The target was a UrcA family protein from an Alphaproteobacteria bacterium.

Target sequence: MSRQLTLQATLILFLSAGPSAACDPEEMINELRAQCRDAITSAVTLIEPLKPALAAPDRNTVESKIKEATELCNSDKYSDGYTVTAKLARFIGHLEARSGIAPQL

Starting nanobody, numbered sequentially along the chain: EVQLVESGGGQVETGGSLRLSCQASGSLSSLISVAWFRQRPGKEREFVATIYISFDVKTYGSSVKGRFTISRDNAKSTVYLQMNSLKPEDTAVYYCYAQLRRGPSWGQGTQVTVSS

The predicted pose of the binder on its target:
């Protein structure tokens, strides 16, 4: 028996049995997903000054990290999504340093 | 400030297709990303798809992956959502959402109704 099935049964009982100590799972999940995705967008804003000089390997890395982080956020793996987003921001900082562009703080 | 106008909603039978349009008041190149969200009856808004403008990176919600395609036309300052193999569960108000450096902007929404 999977742990996912056991958790779903427990949540249904809490929601149907009266006041729950937990929030509505659907509303909580949507908020967590939105916050996770907003972090990605914040990191992406840092790349704009670098775009004119962004070589294909670096562009491919940026695009891969955006896709990876977004899929993690949408799969409810928020900690992993934030981790990939932080690595993307660090990579952008590396590109800024290599290009002589002042960091956006 | 950018204004977003959605269009292309309507009524369609199960298995049908619709294409939504989101026209931005300015050049798409000034945007970081454009996304579609939807709000099903009695539900909160949920993510459908995103396109990151500078990188043309596209991502999809799990319930629509393989059926929906996000795209754009820079000359028309428009982002599209091609919705294929529609199901009654896709019935919702669809909202266009753009992120800019200065903050986000939402469209007014367009109704999509998928009948059995």

Nothing was measured in the laboratory; all structures and outcomes were computational predictions.

The first mutant changed the binder's tyrosine 52 to threonine. This CDR2 tyrosine rested against Val44 and Ile66 of the target. Under the substitution, predicted binding was worse, and no reliable complex emerged. Threonine was probably too short to cover these hydrophobic side chains.

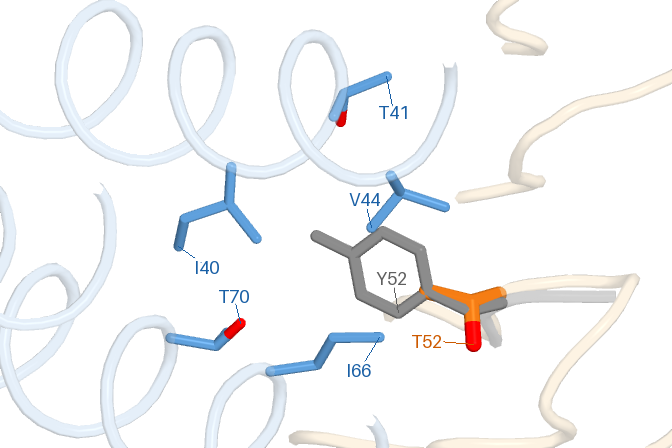
Tyrosine 52 (old side chain, gray) to threonine (new, orange), with target residues, including Val44 and Ile66, in blue. Each close-up shows one of several predicted models, with close polar atoms joined by dashes; the description keeps to bonds found in a majority of the models.

The next substitution, tyrosine 52 to lysine, replaced the same ring over the target's Val44 and Ile66. Applied to the starting design, it was predicted to be detrimental to binding, and the binder's placement became uncertain. Lysine had length, but a flexible, charged chain presumably suited this nonpolar patch poorly.

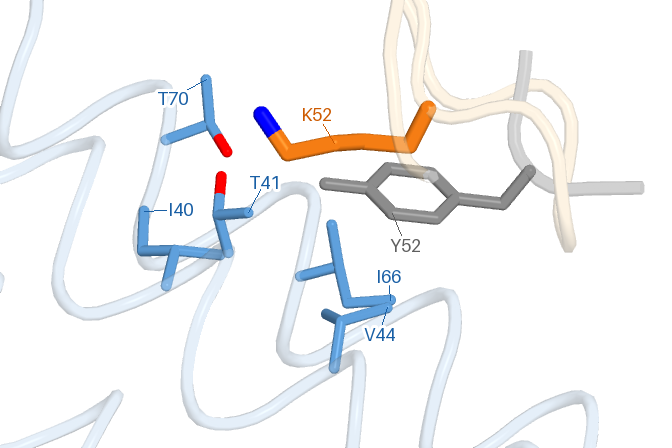
Tyrosine 52 to lysine, near the target's Ile40, Val44 and Ile66.

Changing tyrosine 52 to histidine put a different ring at that position. Introducing it decreased the predicted affinity, again without a dependable structure. Aromaticity alone seemed insufficient, perhaps because histidine is smaller and more polar. The starting sequence remained the working design.

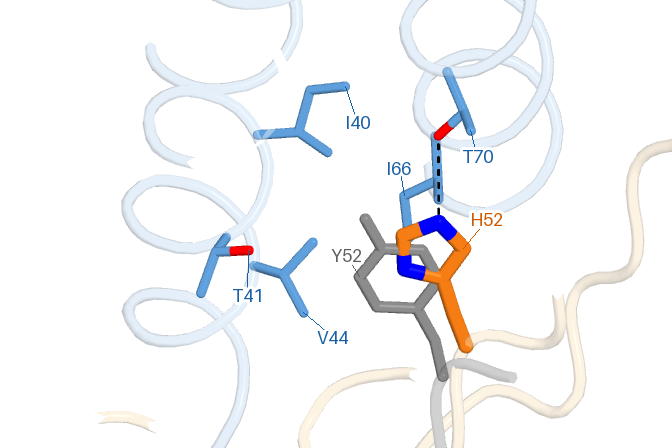
Tyrosine 52 to histidine, beside target residues Val44, Ile66 and Thr70.

Further along CDR2, a mutant changed phenylalanine 55 to methionine. The phenylalanine lay against the target's Val44, Ile47, Val62, Glu63 and Ile66. Compared with the working design, this mutant showed a gain in predicted affinity and took its place. Methionine gave up Val44 and Ile66, kept the other contacts and reached the target's Leu54 and Arg59, while the binder's Tyr52 extended its packing to Ile40 and Thr70. A flexible hydrophobic chain may have let the loop settle more closely.

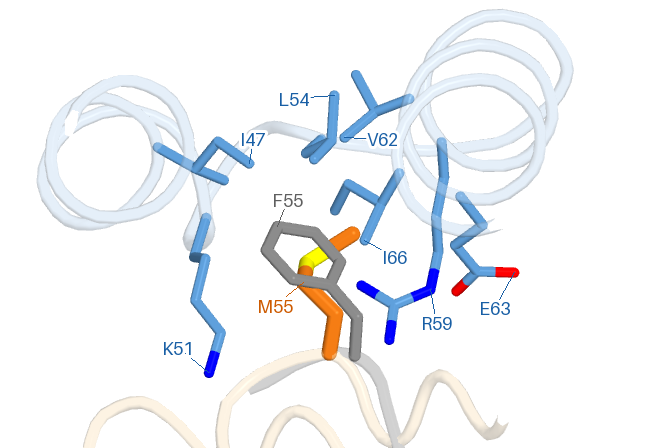
Phenylalanine 55 to methionine, among the target's Ile47, Leu54, Arg59, Val62 and Glu63.

Tyrosine 52 to threonine was then combined with lysine 58 to leucine. The tyrosine now contacted the target's Ile40, Val44, Ile66 and Thr70, hydrogen bonding to the last, whereas the lysine only grazed Lys67. Were both substitutions made, binding would probably be severely compromised. No credible pose was found. Threonine had been unfavorable alone and could account for this, although the leucine's share was unknown.

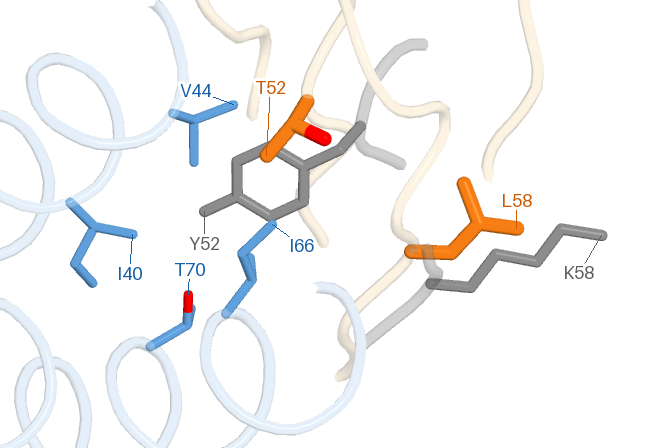
Tyrosine 52 to threonine with lysine 58 to leucine, shown with target Ile40, Val44, Ile66 and Thr70.

Another mutant paired threonine 50 to proline with methionine 55 to asparagine. The binder's Thr50 had no consistent contact, while Met55 occupied the target surface around Ile47, Leu54 and Val62. With this pair, predicted binding was far worse, and the complex could not be modelled with confidence. Proline may have distorted the strand entering CDR2, or asparagine may have been too polar for its surroundings.

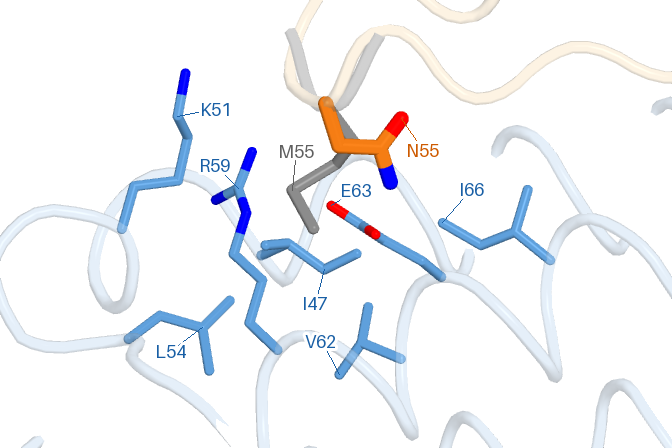
Methionine 55 to asparagine, laid onto the earlier pose near the target's Ile47, Leu54 and Val62.

Tyrosine 52 to histidine was next tested in the Met55 background, where the tyrosine had its wider packing and its hydrogen bond to the target's Thr70. Here the substitution was predicted to be highly detrimental, leaving no trustworthy pose. Histidine probably could not reproduce the larger ring's hydrophobic coverage in either background.

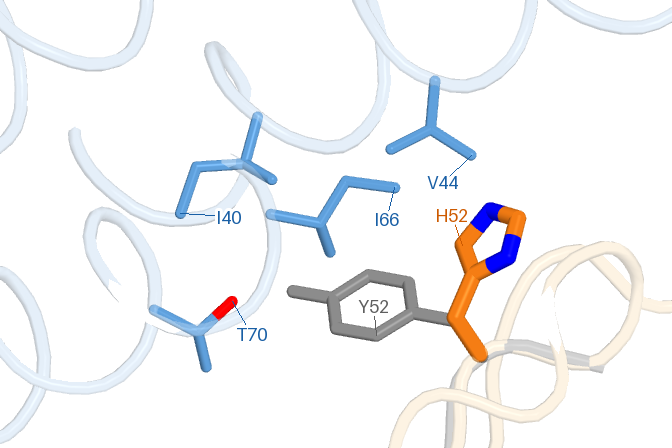
Tyrosine 52 to histidine, overlaid on the earlier pose with target Ile40, Val44, Ile66 and Thr70.

The following mutant joined tyrosine 52 to threonine with valine 57 to threonine. Both original residues touched the target's Ile66, and the valine also lay along Glu63 and Lys67. Introducing the pair sharply decreased the predicted affinity, and the binding geometry was unresolved. Both changes reduced nonpolar surface, but the cost of removing the tyrosine prevented any separate judgment of position 57.

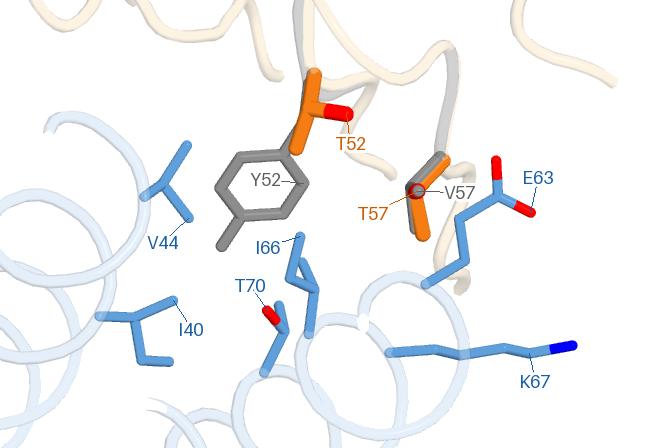
Tyrosine 52 and valine 57, each to threonine, placed on the earlier pose beside target Val44, Glu63, Ile66 and Lys67.

A single substitution in CDR2 took serine 54 to arginine. The serine hydrogen bonded to the target's Glu48 and Lys51, with a backbone bond to Lys51 as well. Relative to the working design, the mutant showed a large gain in predicted affinity and was carried forward. Arginine lost the side-chain hydrogen bonds but kept the backbone bond and packed against Glu48. The neighboring Met55 left the target's Leu54, gaining contacts with Glu48 and Lys51 and its own backbone bond to Lys51. This reseating, perhaps helped by positive charge near the glutamate, could explain the gain, though Arg54 formed no salt bridge.

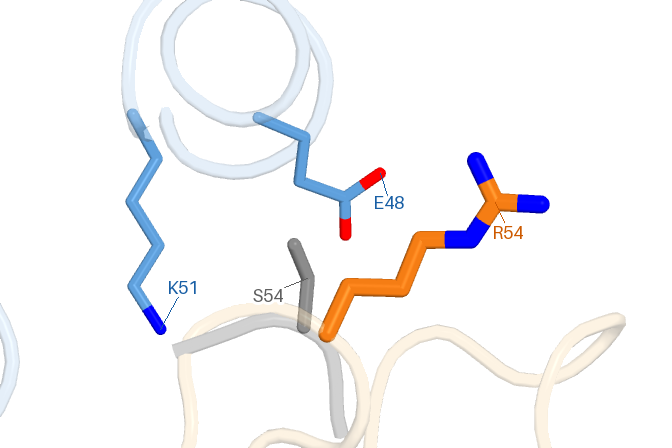
Serine 54 to arginine, with the target's Glu48 and Lys51.

Lysine 58 to methionine altered a binder residue that only brushed the target's Lys67. If it were made, binding would probably be essentially untouched. Methionine made the same marginal contact, suggesting that charge mattered little at this peripheral position. The working design kept its lysine.

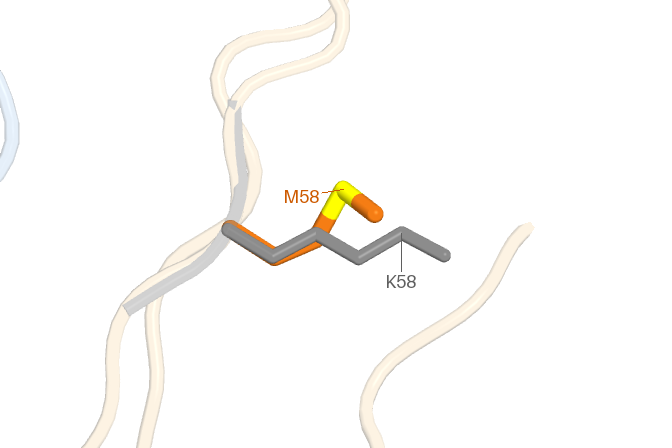
Lysine 58 to methionine, with no target residue near enough to be drawn.

Isoleucine 32 to valine was tested together with arginine 54 to tyrosine. The CDR1 isoleucine sat on the target's Thr41, Val44 and Thr45, and the arginine on Glu48. Under these substitutions, predicted binding was much worse, and the pose shifted. Valine retained the same partners and tyrosine touched Ile47, Glu48 and Lys51, but the backbone bonds from positions 54 and 55 to Lys51 were gone. Met55 moved back toward the target's Leu54, Arg59 and Val62. Undoing the loop's seating was a plausible cause, although neither substitution was isolated.

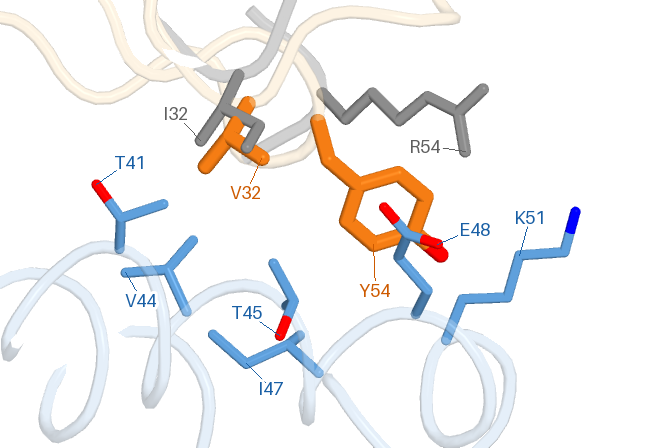
Isoleucine 32 to valine and arginine 54 to tyrosine, with target Thr41, Val44, Thr45, Glu48 and Lys51.

The next mutant carried threonine 50 to arginine and aspartate 56 to asparagine. The threonine lightly touched the target's Thr70 and Asn74, and the aspartate skimmed Lys51. Applied together, the substitutions were predicted to be strongly detrimental, and no convincing complex formed. Such faint contacts did not explain the loss. Arginine may have crowded the interface near the target's Arg37, or the aspartate may have supported the loop's shape.

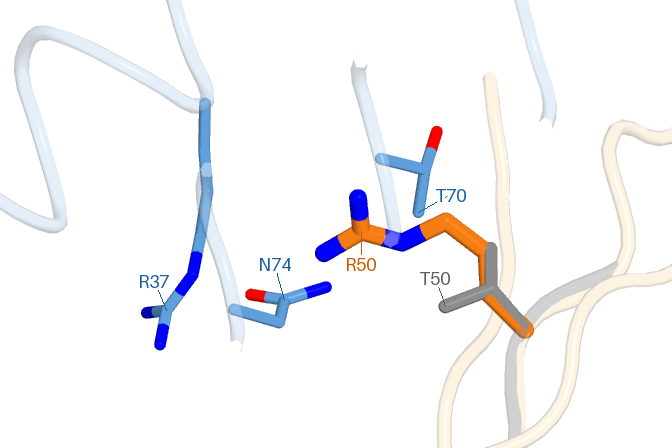
Threonine 50 to arginine, superimposed on the earlier pose near target Arg37, Thr70 and Asn74.

Isoleucine 32 to asparagine was paired with threonine 59 to glutamate. The isoleucine covered the target's Thr41, Val44 and Thr45, while the threonine met Lys67 and Thr70 and hydrogen bonded to Glu71. Introducing both greatly decreased the predicted affinity and left the binder without a well-defined position. Either could have been responsible, since asparagine removed hydrophobic surface and glutamate brought a like charge toward Glu71.

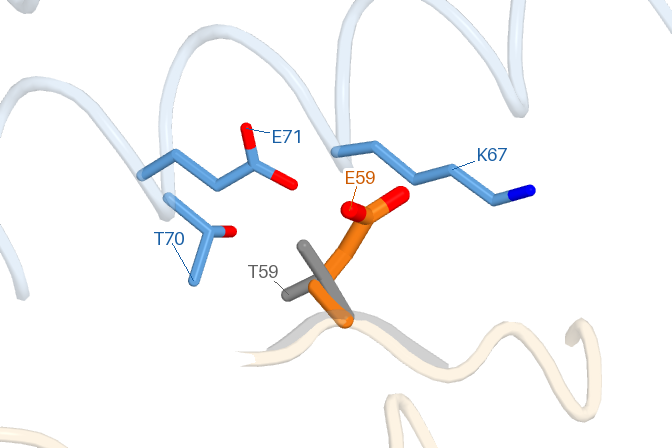
Threonine 59 to glutamate, set on the earlier pose beside the target's Lys67, Thr70 and Glu71.

In CDR3, leucine 100 to glycine accompanied proline 104 to asparagine. The leucine scarcely reached the target's Thr41, and the proline had no lasting contact. In comparison to the working design, the mutant showed higher predicted affinity, and both substitutions were retained. Glycine made no steady contact, but Asn104 hydrogen bonded to the target's Asp38, and the binder's Gln99 gained a bond to the backbone of Arg37. Added flexibility and a new donor may have acted together, despite the framework's Glu44 now lying near the target's acidic Glu26 and Asp76.

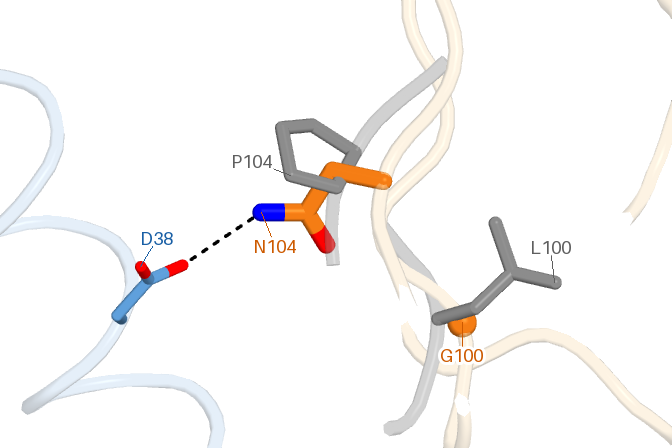
Proline 104 to asparagine and leucine 100 to glycine, with the target's Asp38.

A further mutant combined serine 33 to aspartate with methionine 55 to phenylalanine. The CDR1 serine grazed the target's Thr41; the methionine contacted Ile47, Glu48, Lys51 and Ile66. With both made, binding would probably be badly compromised. Aspartate formed a salt bridge with the target's Arg37, and phenylalanine packed broadly, but its backbone did not bond to Lys51. The binder's Phe37 also lost contact with Arg37, and Tyr52 with Val44. The new contacts seemingly came at the expense of established ones. This agreed with the earlier preference for methionine, without clearing the aspartate.

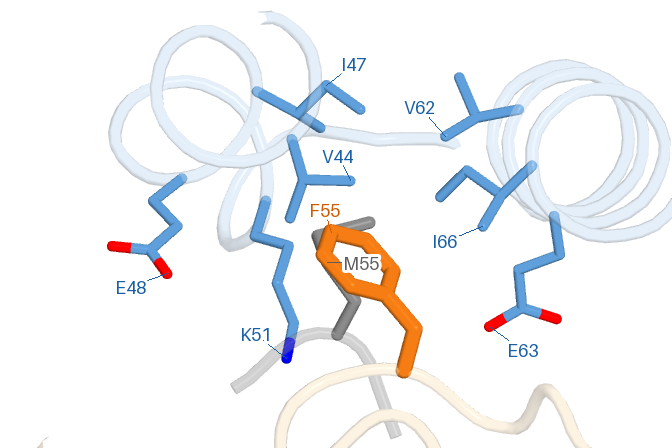
Methionine 55 to phenylalanine, among target residues Val44, Ile47, Lys51, Val62 and Ile66.

Tyrosine 52 to isoleucine was then combined with valine 57 to isoleucine. The tyrosine spanned the target's Ile40, Val44, Ile66 and Thr70, and the valine adjoined Glu63, Ile66 and Lys67. Under this pair, predicted binding was far worse, with no reliable pose. Hydrophobicity without a broad ring appeared inadequate at position 52, though added bulk at 57 could have contributed.

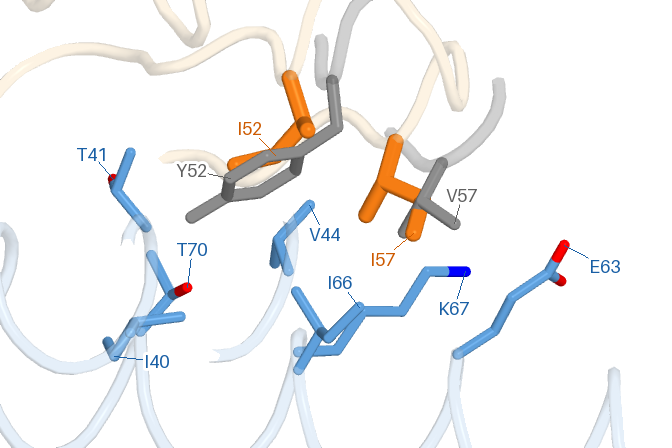
Tyrosine 52 and valine 57, each to isoleucine, with target Ile40, Val44, Ile66, Lys67 and Thr70.

Tyrosine 52 to phenylalanine came with asparagine 104 to arginine. The original residues hydrogen bonded to the target's Thr70 and Asp38, respectively. Applied to the working design, the pair was predicted to be very detrimental. Phenylalanine preserved the ring's packing but lacked the bond to Thr70. Arginine formed salt bridges with the target's Glu31 and Asp38 and touched Ala34, while the binder's Gln99 lost its bond to the Arg37 backbone. The salt bridges apparently did not compensate for the missing hydrogen bonds, but the two substitutions' effects could not be separated.

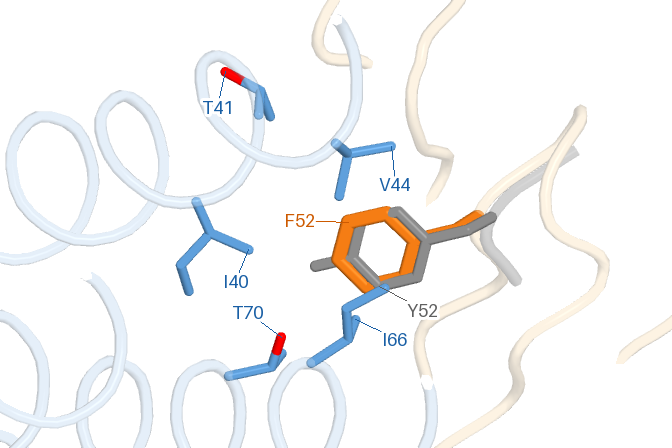
Tyrosine 52 to phenylalanine, against the target's Ile40, Val44, Ile66 and Thr70.

Arginine 101 to leucine replaced a CDR3 residue that formed a salt bridge with the target's Glu48. Introducing it decreased the predicted affinity. Leucine made only a glancing contact with Thr45, and the binder's Gln99 lost its packing and hydrogen bond with Arg37. The salt bridge therefore probably helped hold CDR3 against the target.

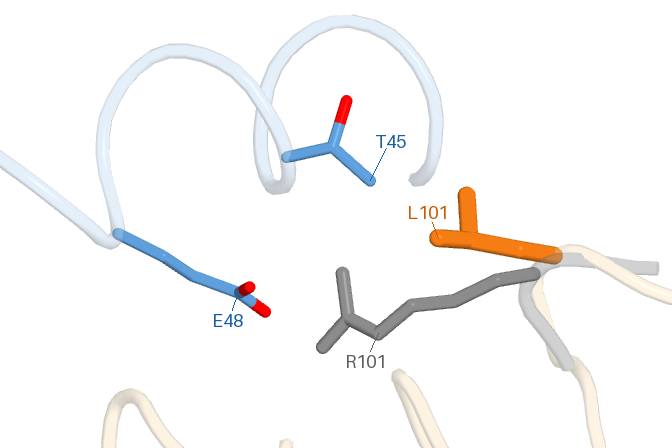
Arginine 101 to leucine, near the target's Thr45 and Glu48.

The best design overall carried serine 54 to arginine, phenylalanine 55 to methionine, leucine 100 to glycine and proline 104 to asparagine. Its interface was modelled with confidence, and it was predicted to bind far better than the starting nanobody.

Final sequence: EVQLVESGGGQVETGGSLRLSCQASGSLSSLISVAWFRQRPGKEREFVATIYIRMDVKTYGSSVKGRFTISRDNAKSTVYLQMNSLKPEDTAVYYCYAQGRRGNSWGQGTQVTVSS

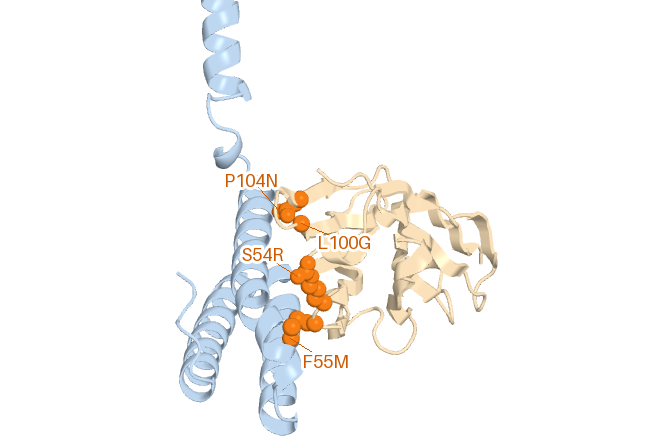
The final complex, with the target pale blue, the binder pale orange and the side chains differing from the start as orange spheres.

The predictions favored a binder that covered the target's helical surface with a hydrophobic center and polar contacts around it. At the center, they favored Tyr52, its ring over the target's Ile40, Val44 and Ile66 and its hydroxyl bonded to Thr70. Nearby they favored flexible, nonpolar Met55 against Ile47, and Arg54 against Glu48, with both backbones bonded to Lys51. Around these, the preferred arrangement had Arg101 paired with the target's Glu48, and Gly100 with Asn104 in a CDR3 whose Gln99 and Asn104 bonded to Asp38. Nonpolar Ile32 and Val57, small Thr50, and Thr59 bonded to the target's Glu71 were also retained, though none was tested alone; position 58 tolerated methionine. The predictions disfavored smaller or nonaromatic residues at 52, loss of the arginine at 101, and combinations that gained salt bridges while giving up existing packing or hydrogen bonds.